The target is an ATP-hydrolyzing DNA topoisomerase from Modestobacter sp. Leaf380, or possibly one domain of it. The site is largely helical, with adjoining loops and a short strand.

Target sequence: MVFPETEDDRSSTRRRVRQSAPSTMISPMTTPAKTRRRLEQRVYFLSALAQAGDHRAAVLGIVERSADRAAAVTGLRAQFGWEDLQARAVLSQQLEAWAQDRRADVATDLADARAALADLG

The binder is a nanobody, starting as: QVQLQESGGGLVQSGGSLRLSCAASRNINSFLEIGWYRQAPGNQRELVASIISGVYSLYVDSVKGRFTISRDIAENTVYLQMNSLNPEDTAVYYCKGELVEGKELVDYWGKGTQVTVSS

The predicted pose of the binder on its target:
Amino acid sequence: MVFPETEDDRSSTRRRVRQSAPSTMISPMTTPAKTRRRLEQRVYFLSALAQAGDHRAAVLGIVERSADRAAAVTGLRAQFGWEDLQARAVLSQQLEAWAQDRRADVATDLADARAALADLG
Amino acid sequence: QVQLQESGGGLVQSGGSLRLSCAASRNINSFLEIGWYRQAPGNQRELVASIISGVYSLYVDSVKGRFTISRDIAENTVYLQMNSLNPEDTAVYYCKGELVEGKELVDYWGKGTQVTVSS
């Protein structure tokens, strides 16, 4: 799965109509395929974060036993089936992300992204 | 309604540092992407750095190792720490937040803050 490293998502093909530049709303202009890709990207990251939040002891145990970041990434991928970017995203979180309110926010955001994706058909 | 307000721009000598702030009117983790773009006179606006879904930081190659994007969720603020500045970094810096509304991606932009790096 190719995610955010492609310049196509941030280049001139992303030429959005930016009307005026108050610190306000800009009229949308996108394709359904691009919207689907961005929602899939959001689900991709949030699903790993949600899973990590549900298995905090396992994540911590892997990190504690790991000699360095590369070993931690390998261990997390083996344990959870994550891709490289998902494991790296989990490792880059601040510890406060495991607070109850923050985990609830992730769960809500994930559900919303999945619903929006389903609504695209 | 979504509002983004940049601050922290200014004049600085080459080799210097600045920190830009972008205050958002909503939880910054709700954005699919939030970050910084810049535009020098006569050029197209270009990505500088962004945070994808609150967790993945992306940088353009010309700023890697010099700039750091970060956030303070409690303050709904995204930061761009800019070190080792050179005159080519001179530009207006804009905060951008991307959301899905209905079935479409919607970009919200701040007004911009000027960064000028003297030689």

Every structure and binding change here is a computational prediction, not an observation. Each round makes swaps in the parent sequence, the best binder so far, and is compared with it. Swapped residues are always the binder's.

Round 1. L58S/V100G replaces Leu58, resting on target Pro4, and Val100, against target Leu39. How would you sum up the binding consequence?

Prediction: A large decline. No reliable pose emerges, perhaps because both swaps remove hydrophobic surface. The parent sequence stays.

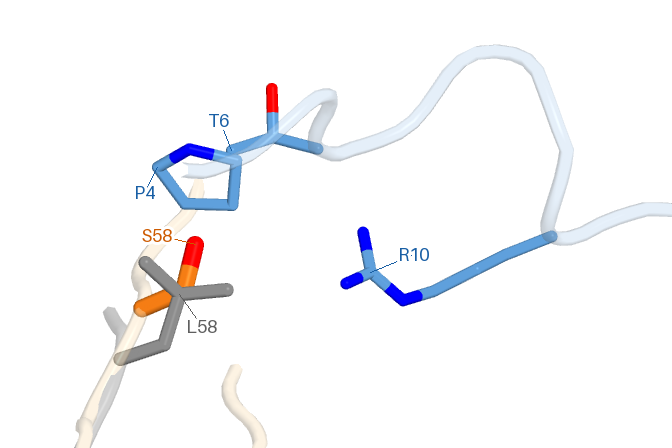
L58S is shown with the old side chain gray, the new one orange, and target Pro4, Thr6 and Arg10 blue. In every panel, a dashed line is a polar contact in that particular model; some don't hold up in repeat predictions, and the text doesn't count them.

Round 2. Binder Ser30 grazes target Arg42, while Leu32 lies against target Arg38 and Arg42. How would you characterise S30L/L32F?

Prediction: Very unfavourable, and discarded. The binder cannot be placed confidently; the larger side chains may crowd these arginines.

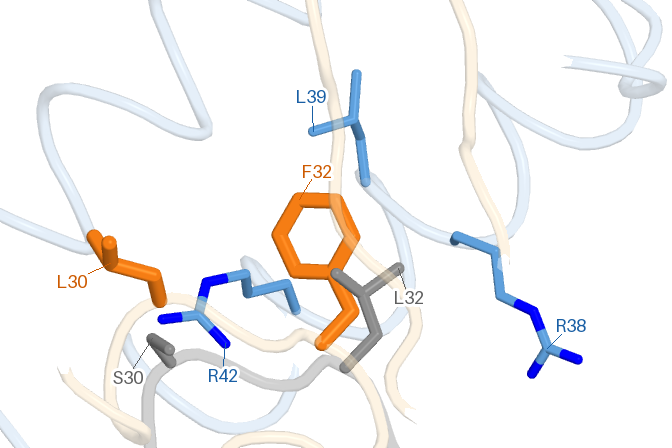
S30L/L32F is shown with target Arg38, Leu39 and Arg42.

Round 3. Binder Ile52, Ser53 and Tyr56 surround target Phe45, and the tyrosine hydrogen-bonds to target Glu5. What consequence does I52V/S53N/Y56W have?

Prediction: Binding weakens, so the parent sequence stays. In a shifted pose, Val52 only brushes target Arg10, Asn53 meets Arg42, and Trp56 touches Phe3, Phe45 and Leu85 without the Glu5 bond. Thinner coverage of Phe45 may contribute.

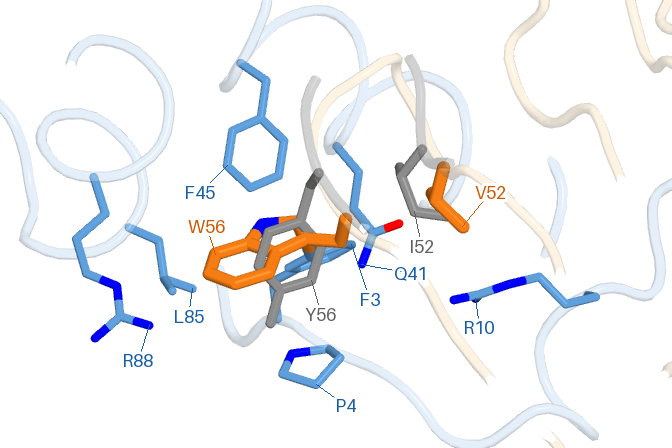
I52V/Y56W is shown with target Phe3, Arg10, Phe45 and Leu85.

Round 4. Binder Leu32 contacts target Arg38 and Arg42, and Ile52 contacts target Pro4, Gln41 and Phe45. Is L32V/I52F favourable?

Prediction: Yes, and it becomes the parent sequence. Val32 touches target Arg42, while Phe52 spans Gln41, Arg42 and Phe45. The binder shifts, its Ser30 gaining hydrogen bonds to target Arg42 and Asp109. A smaller residue paired with a broad ring may fit this helix better, though neither swap is tested alone.

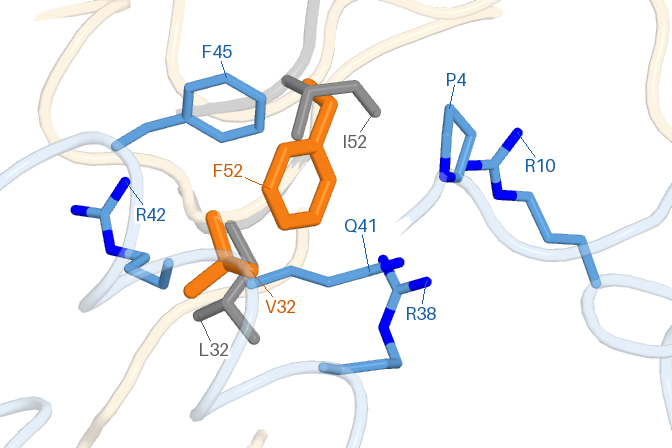
L32V/I52F is shown with target Arg38, Gln41, Arg42 and Phe45.

Round 5. Binder Val55 touches target Phe45 and Ala89, and Val100 now touches target Asp112. What does V55A/V100L bring?

Prediction: Improvement. Both swaps carry forward. Ala55 retains target Phe45, while Leu100 reaches Leu39, Asp112, Ala113 and Ala116. Leucine's longer chain plausibly fills this mostly nonpolar patch, although Ala55 may also help.

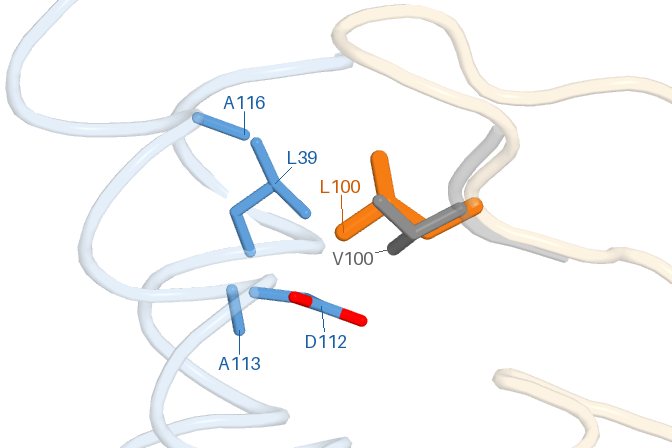
V100L is shown with target Leu39, Asp112, Ala113 and Ala116.

Round 6. Binder Ser53 hydrogen-bonds to target Arg42, while Asp107 has no steady partner. How would you characterise S53Y/D107V?

Prediction: Binding suffers greatly, and neither swap is kept. Tyr53 covers target Arg38, Gln41, Arg42 and Phe45, and Val107 skims Ile26 and Ser27. Binder Phe52 loses Gln41 and Arg42, suggesting that the neighbouring rings compete.

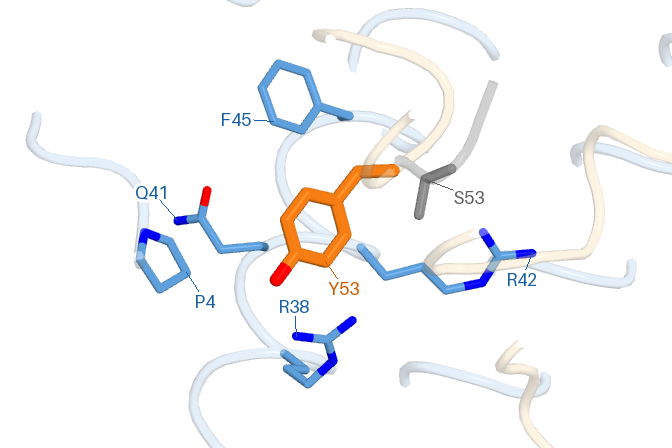
S53Y is shown with target Arg38, Gln41, Arg42 and Phe45.

Round 7. Binder Phe31 has a backbone hydrogen bond with target Arg42, Leu100 occupies the Leu39 patch, and Asp107 lacks a steady contact. What follows from F31W/L100F/D107N?

Prediction: Much weaker binding, so the parent sequence stays. Asn107 gains a backbone bond with target Ser27, but Trp31 hardly reaches Arg42, and Phe100 touches Thr35 and Leu39, leaving the Ala116 helix. The bigger rings may unseat the binder.

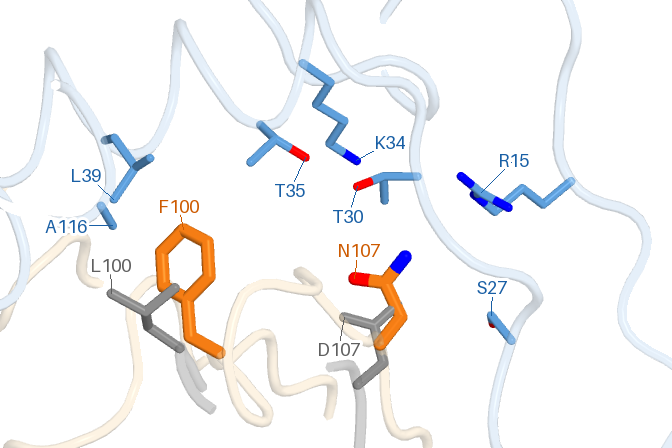
L100F/D107N is shown with target Ser27, Thr35, Leu39 and Ala116.

Round 8. Binder Leu100 sits between target Leu39 and Ala116, Gly102 grazes that alanine, and Val106 has no steady partner. Is L100H/G102N/V106N favourable?

Prediction: No, strongly unfavourable, and it is dropped. The pose is uncertain; polar histidine may suit leucine's patch poorly.

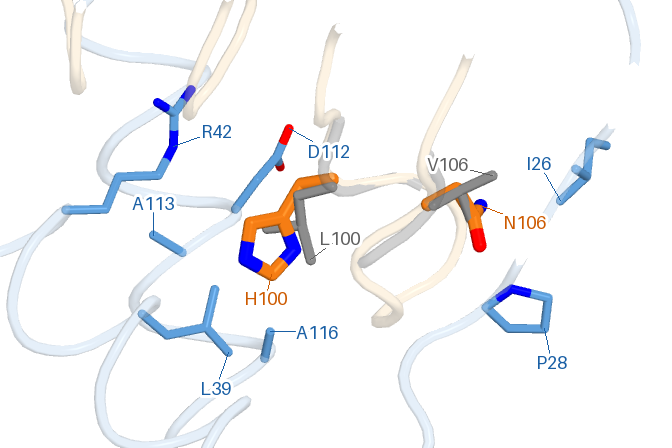
L100H/V106N is laid onto the parent's pose beside target Ile26, Leu39 and Ala116.

Round 9. Binder Phe52 and Tyr56 both contact target Phe45, and Leu105 rests on target Thr35 and Arg38. How would you sum up F52D/Y56L/L105R?

Prediction: A steep decline, leaving the parent sequence unchanged. No dependable pose forms. Aspartate may forfeit the ring's packing, and arginine may repel target Arg38.

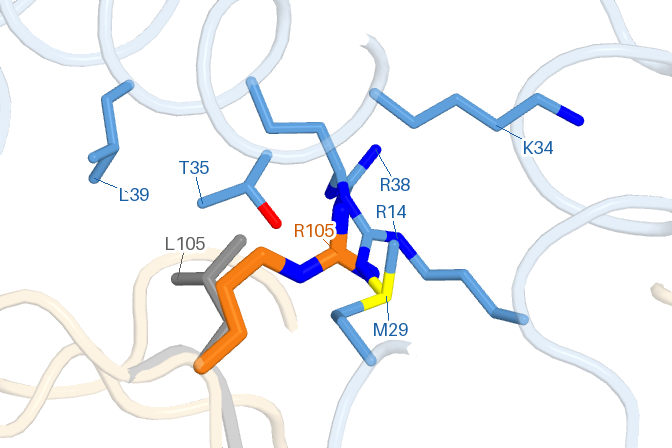
L105R is laid onto the parent's pose beside target Lys34, Thr35 and Arg38.

Round 10. Binder Ser30 hydrogen-bonds to target Arg42 and Asp109, Val32 touches that arginine, and Ser50 brushes target Arg10. What is the effect of S30T/V32T/S50R?

Prediction: Highly unfavourable, and not retained. With no trustworthy pose, repulsion between binder Arg50 and target Arg10 is only a possibility.

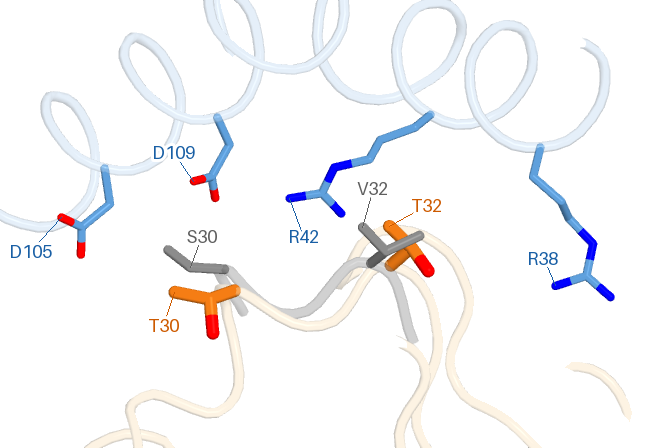
S30T/V32T is shown with target Arg38, Arg42, Asp105 and Asp109.

Round 11. Binder Ser53, Ala55 and Leu58 contact target Arg42, Phe45 and Arg10, respectively. What does S53Y/A55I/L58M do to binding?

Prediction: It becomes far weaker, so the swaps are dropped. Tyr53 covers target Gln41, Arg42 and Phe45, Ile55 touches Phe45 and Ala89, and Met58 finds no steady partner. Binder Phe52 again loses Gln41, consistent with crowding by tyrosine.

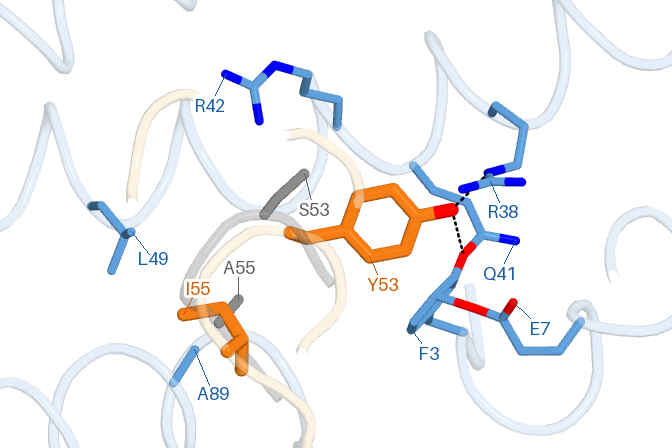
S53Y/A55I is shown with target Gln41, Arg42 and Ala89.

Round 12. Binder Phe31 has a backbone bond with target Arg42, Tyr56 touches target Pro4 and Phe45, and Ser57 has no lasting contact. Is F31V/Y56L/S57I favourable?

Prediction: Yes, and all three swaps join the parent sequence. Val31 keeps the backbone bond, Leu56 keeps target Phe45, and Ile57 remains without a steady partner. The pose shifts and sheds hydrogen bonds elsewhere, so the contacts do not explain the gain.

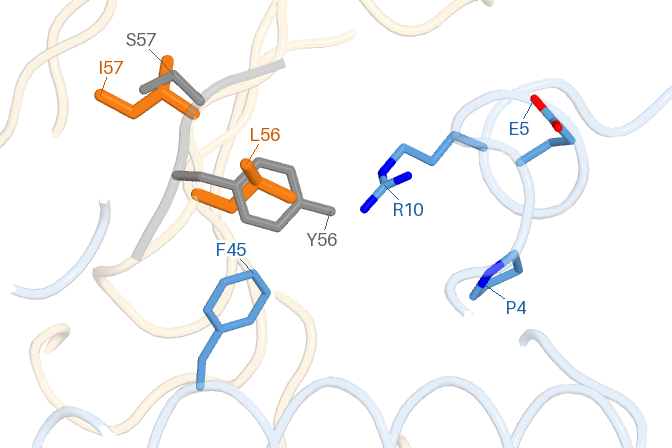
Y56L/S57I is shown with target Pro4, Glu5, Arg10 and Phe45.

Round 13. Binder Phe52 now spans target Arg38, Gln41, Arg42 and Phe45, Leu58 skims Arg10, and Leu100 meets Leu39, Asp112 and Ala116. Briefly, what does F52I/L58N/L100Y bring?

Prediction: A large decline, and the parent sequence stands. Placement is uncertain, possibly because position 52 loses its ring while position 100 outgrows its patch.

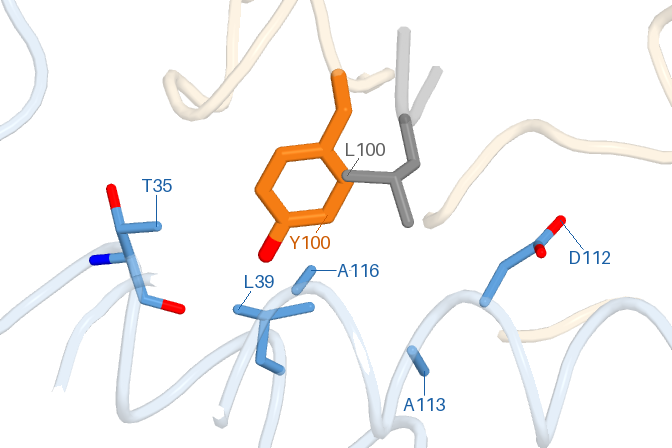
L100Y is shown with target Leu39, Asp112 and Ala116.

Round 14. Binder Glu33 forms salt bridges with target Arg10 and Arg38, and Leu105 lies against target Thr35 and Arg38. How would you characterise E33Y/L105I?

Prediction: Binding suffers badly, and the pair is discarded. No clear pose results. Losing the negative charge is a likely cause, though isoleucine's branching could matter too.

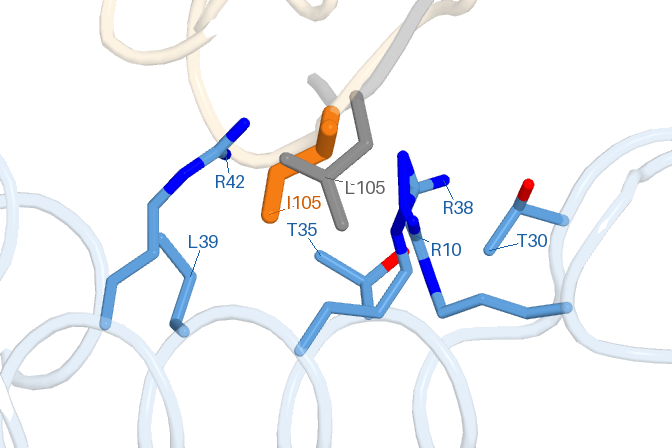
L105I is shown with target Thr35, Arg38 and Leu39.

Round 15. Binder Ser53 hydrogen-bonds to target Arg42, and Asp107 now grazes target Ile26 and Ser27. What consequence does S53A/D107N have?

Prediction: Much weaker binding, so neither swap stays. The pose is unresolved. Alanine lacks serine's hydroxyl, which may cost the bond to Arg42.

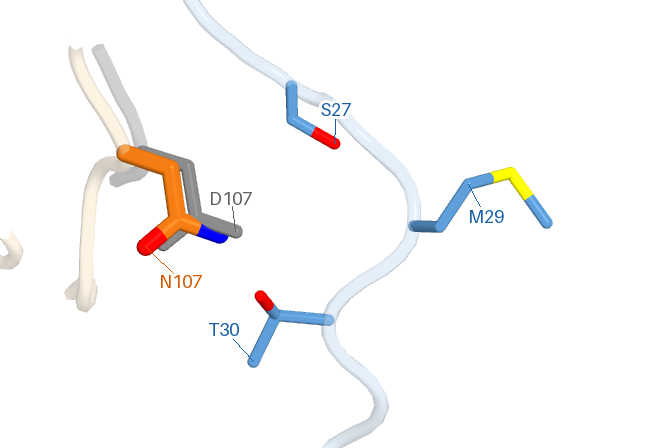
D107N is shown with target Ser27, Met29 and Thr30.

Round 16. Binder Leu56 leans on target Phe45, while Lys96 has no steady target contact. Would you call L56T/K96R favourable?

Prediction: No, markedly unfavourable, and the parent sequence remains. There is no convincing pose; shorter, more polar threonine may cover Phe45 poorly.

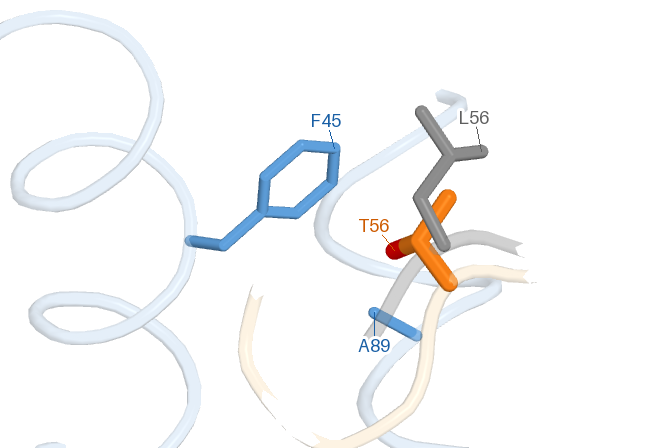
L56T is laid onto the parent's pose beside target Phe45 and Ala89.

Round 17. Binder Asn29 brushes target Arg102, Asp105 and Asp109, Leu105 rests on Thr35 and Arg38, and Asp107 skims Ile26 and Ser27. How would you sum up N29G/L105Y/D107N?

Prediction: A sharp decline, with nothing carried forward. No reliable contacts are available to explain it, though tyrosine may be too bulky at position 105.

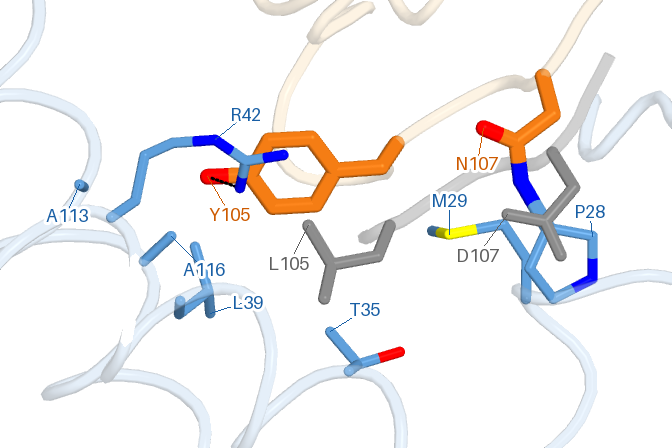
L105Y/D107N is shown with target Met29, Thr35 and Leu39.

Round 18. Binder Glu33 pairs with target Arg10 and Arg38, Phe52 covers the helix around Arg42, and Asp107 lightly touches Ile26 and Ser27. What is the effect of E33R/F52Y/D107A?

Prediction: Very unfavourable, so the parent sequence stays. The binder has no assured placement. Reversing the charge at position 33 probably turns attraction into repulsion, though the other swaps may contribute.

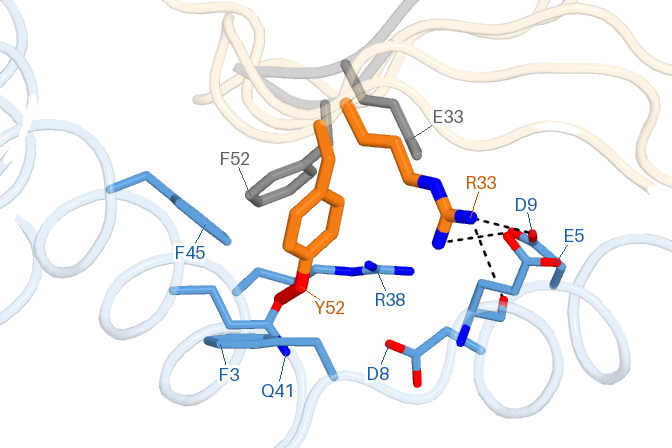
E33R/F52Y is shown with target Arg38, Gln41 and Phe45.

The best design comes from round 12, carries F31V/L32V/I52F/V55A/Y56L/S57I/V100L, and is predicted to bind far better than the start, with a confidently modelled interface.

Final sequence: QVQLQESGGGLVQSGGSLRLSCAASRNINSVVEIGWYRQAPGNQRELVASIFSGALILYVDSVKGRFTISRDIAENTVYLQMNSLNPEDTAVYYCKGELLEGKELVDYWGKGTQVTVSS

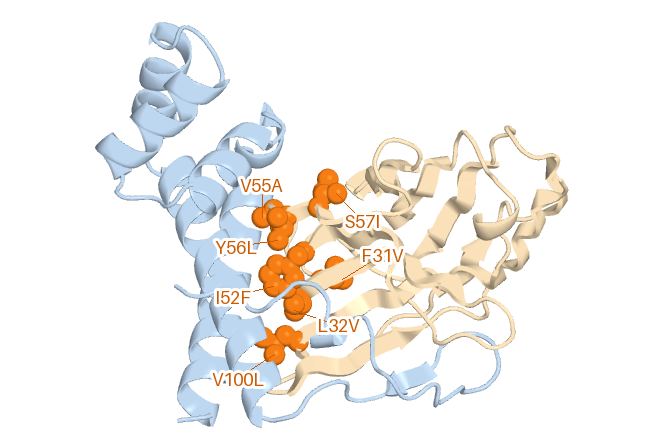
The final complex is shown with the target pale blue, the binder pale orange, and side chains that differ from the start as orange spheres.

The predictions favour a binder fitted to the target helix bearing Arg38, Arg42 and Phe45. On the binder, that means aromatic Phe52 across the helix, compact Val32 against Arg42, and nonpolar Ala55 and Leu56 against Phe45. Acidic Glu33 and Glu98 complement the target's arginines, while small polar Ser30 and Ser53, along with a backbone contact at position 31, supply hydrogen bonds to Arg42. Binder positions 100 and 105 favour leucine, the first between target Leu39 and Ala116, the second against Thr35 and Arg38.

The predictions disfavour larger rings at binder positions 31 and 32, replacing Ser53 or Phe52, aromatic residues or glycine at 100, losing the acid at 33, and adding positive charge near the target's arginines. Because every round combines swaps, each single-position preference remains an inference.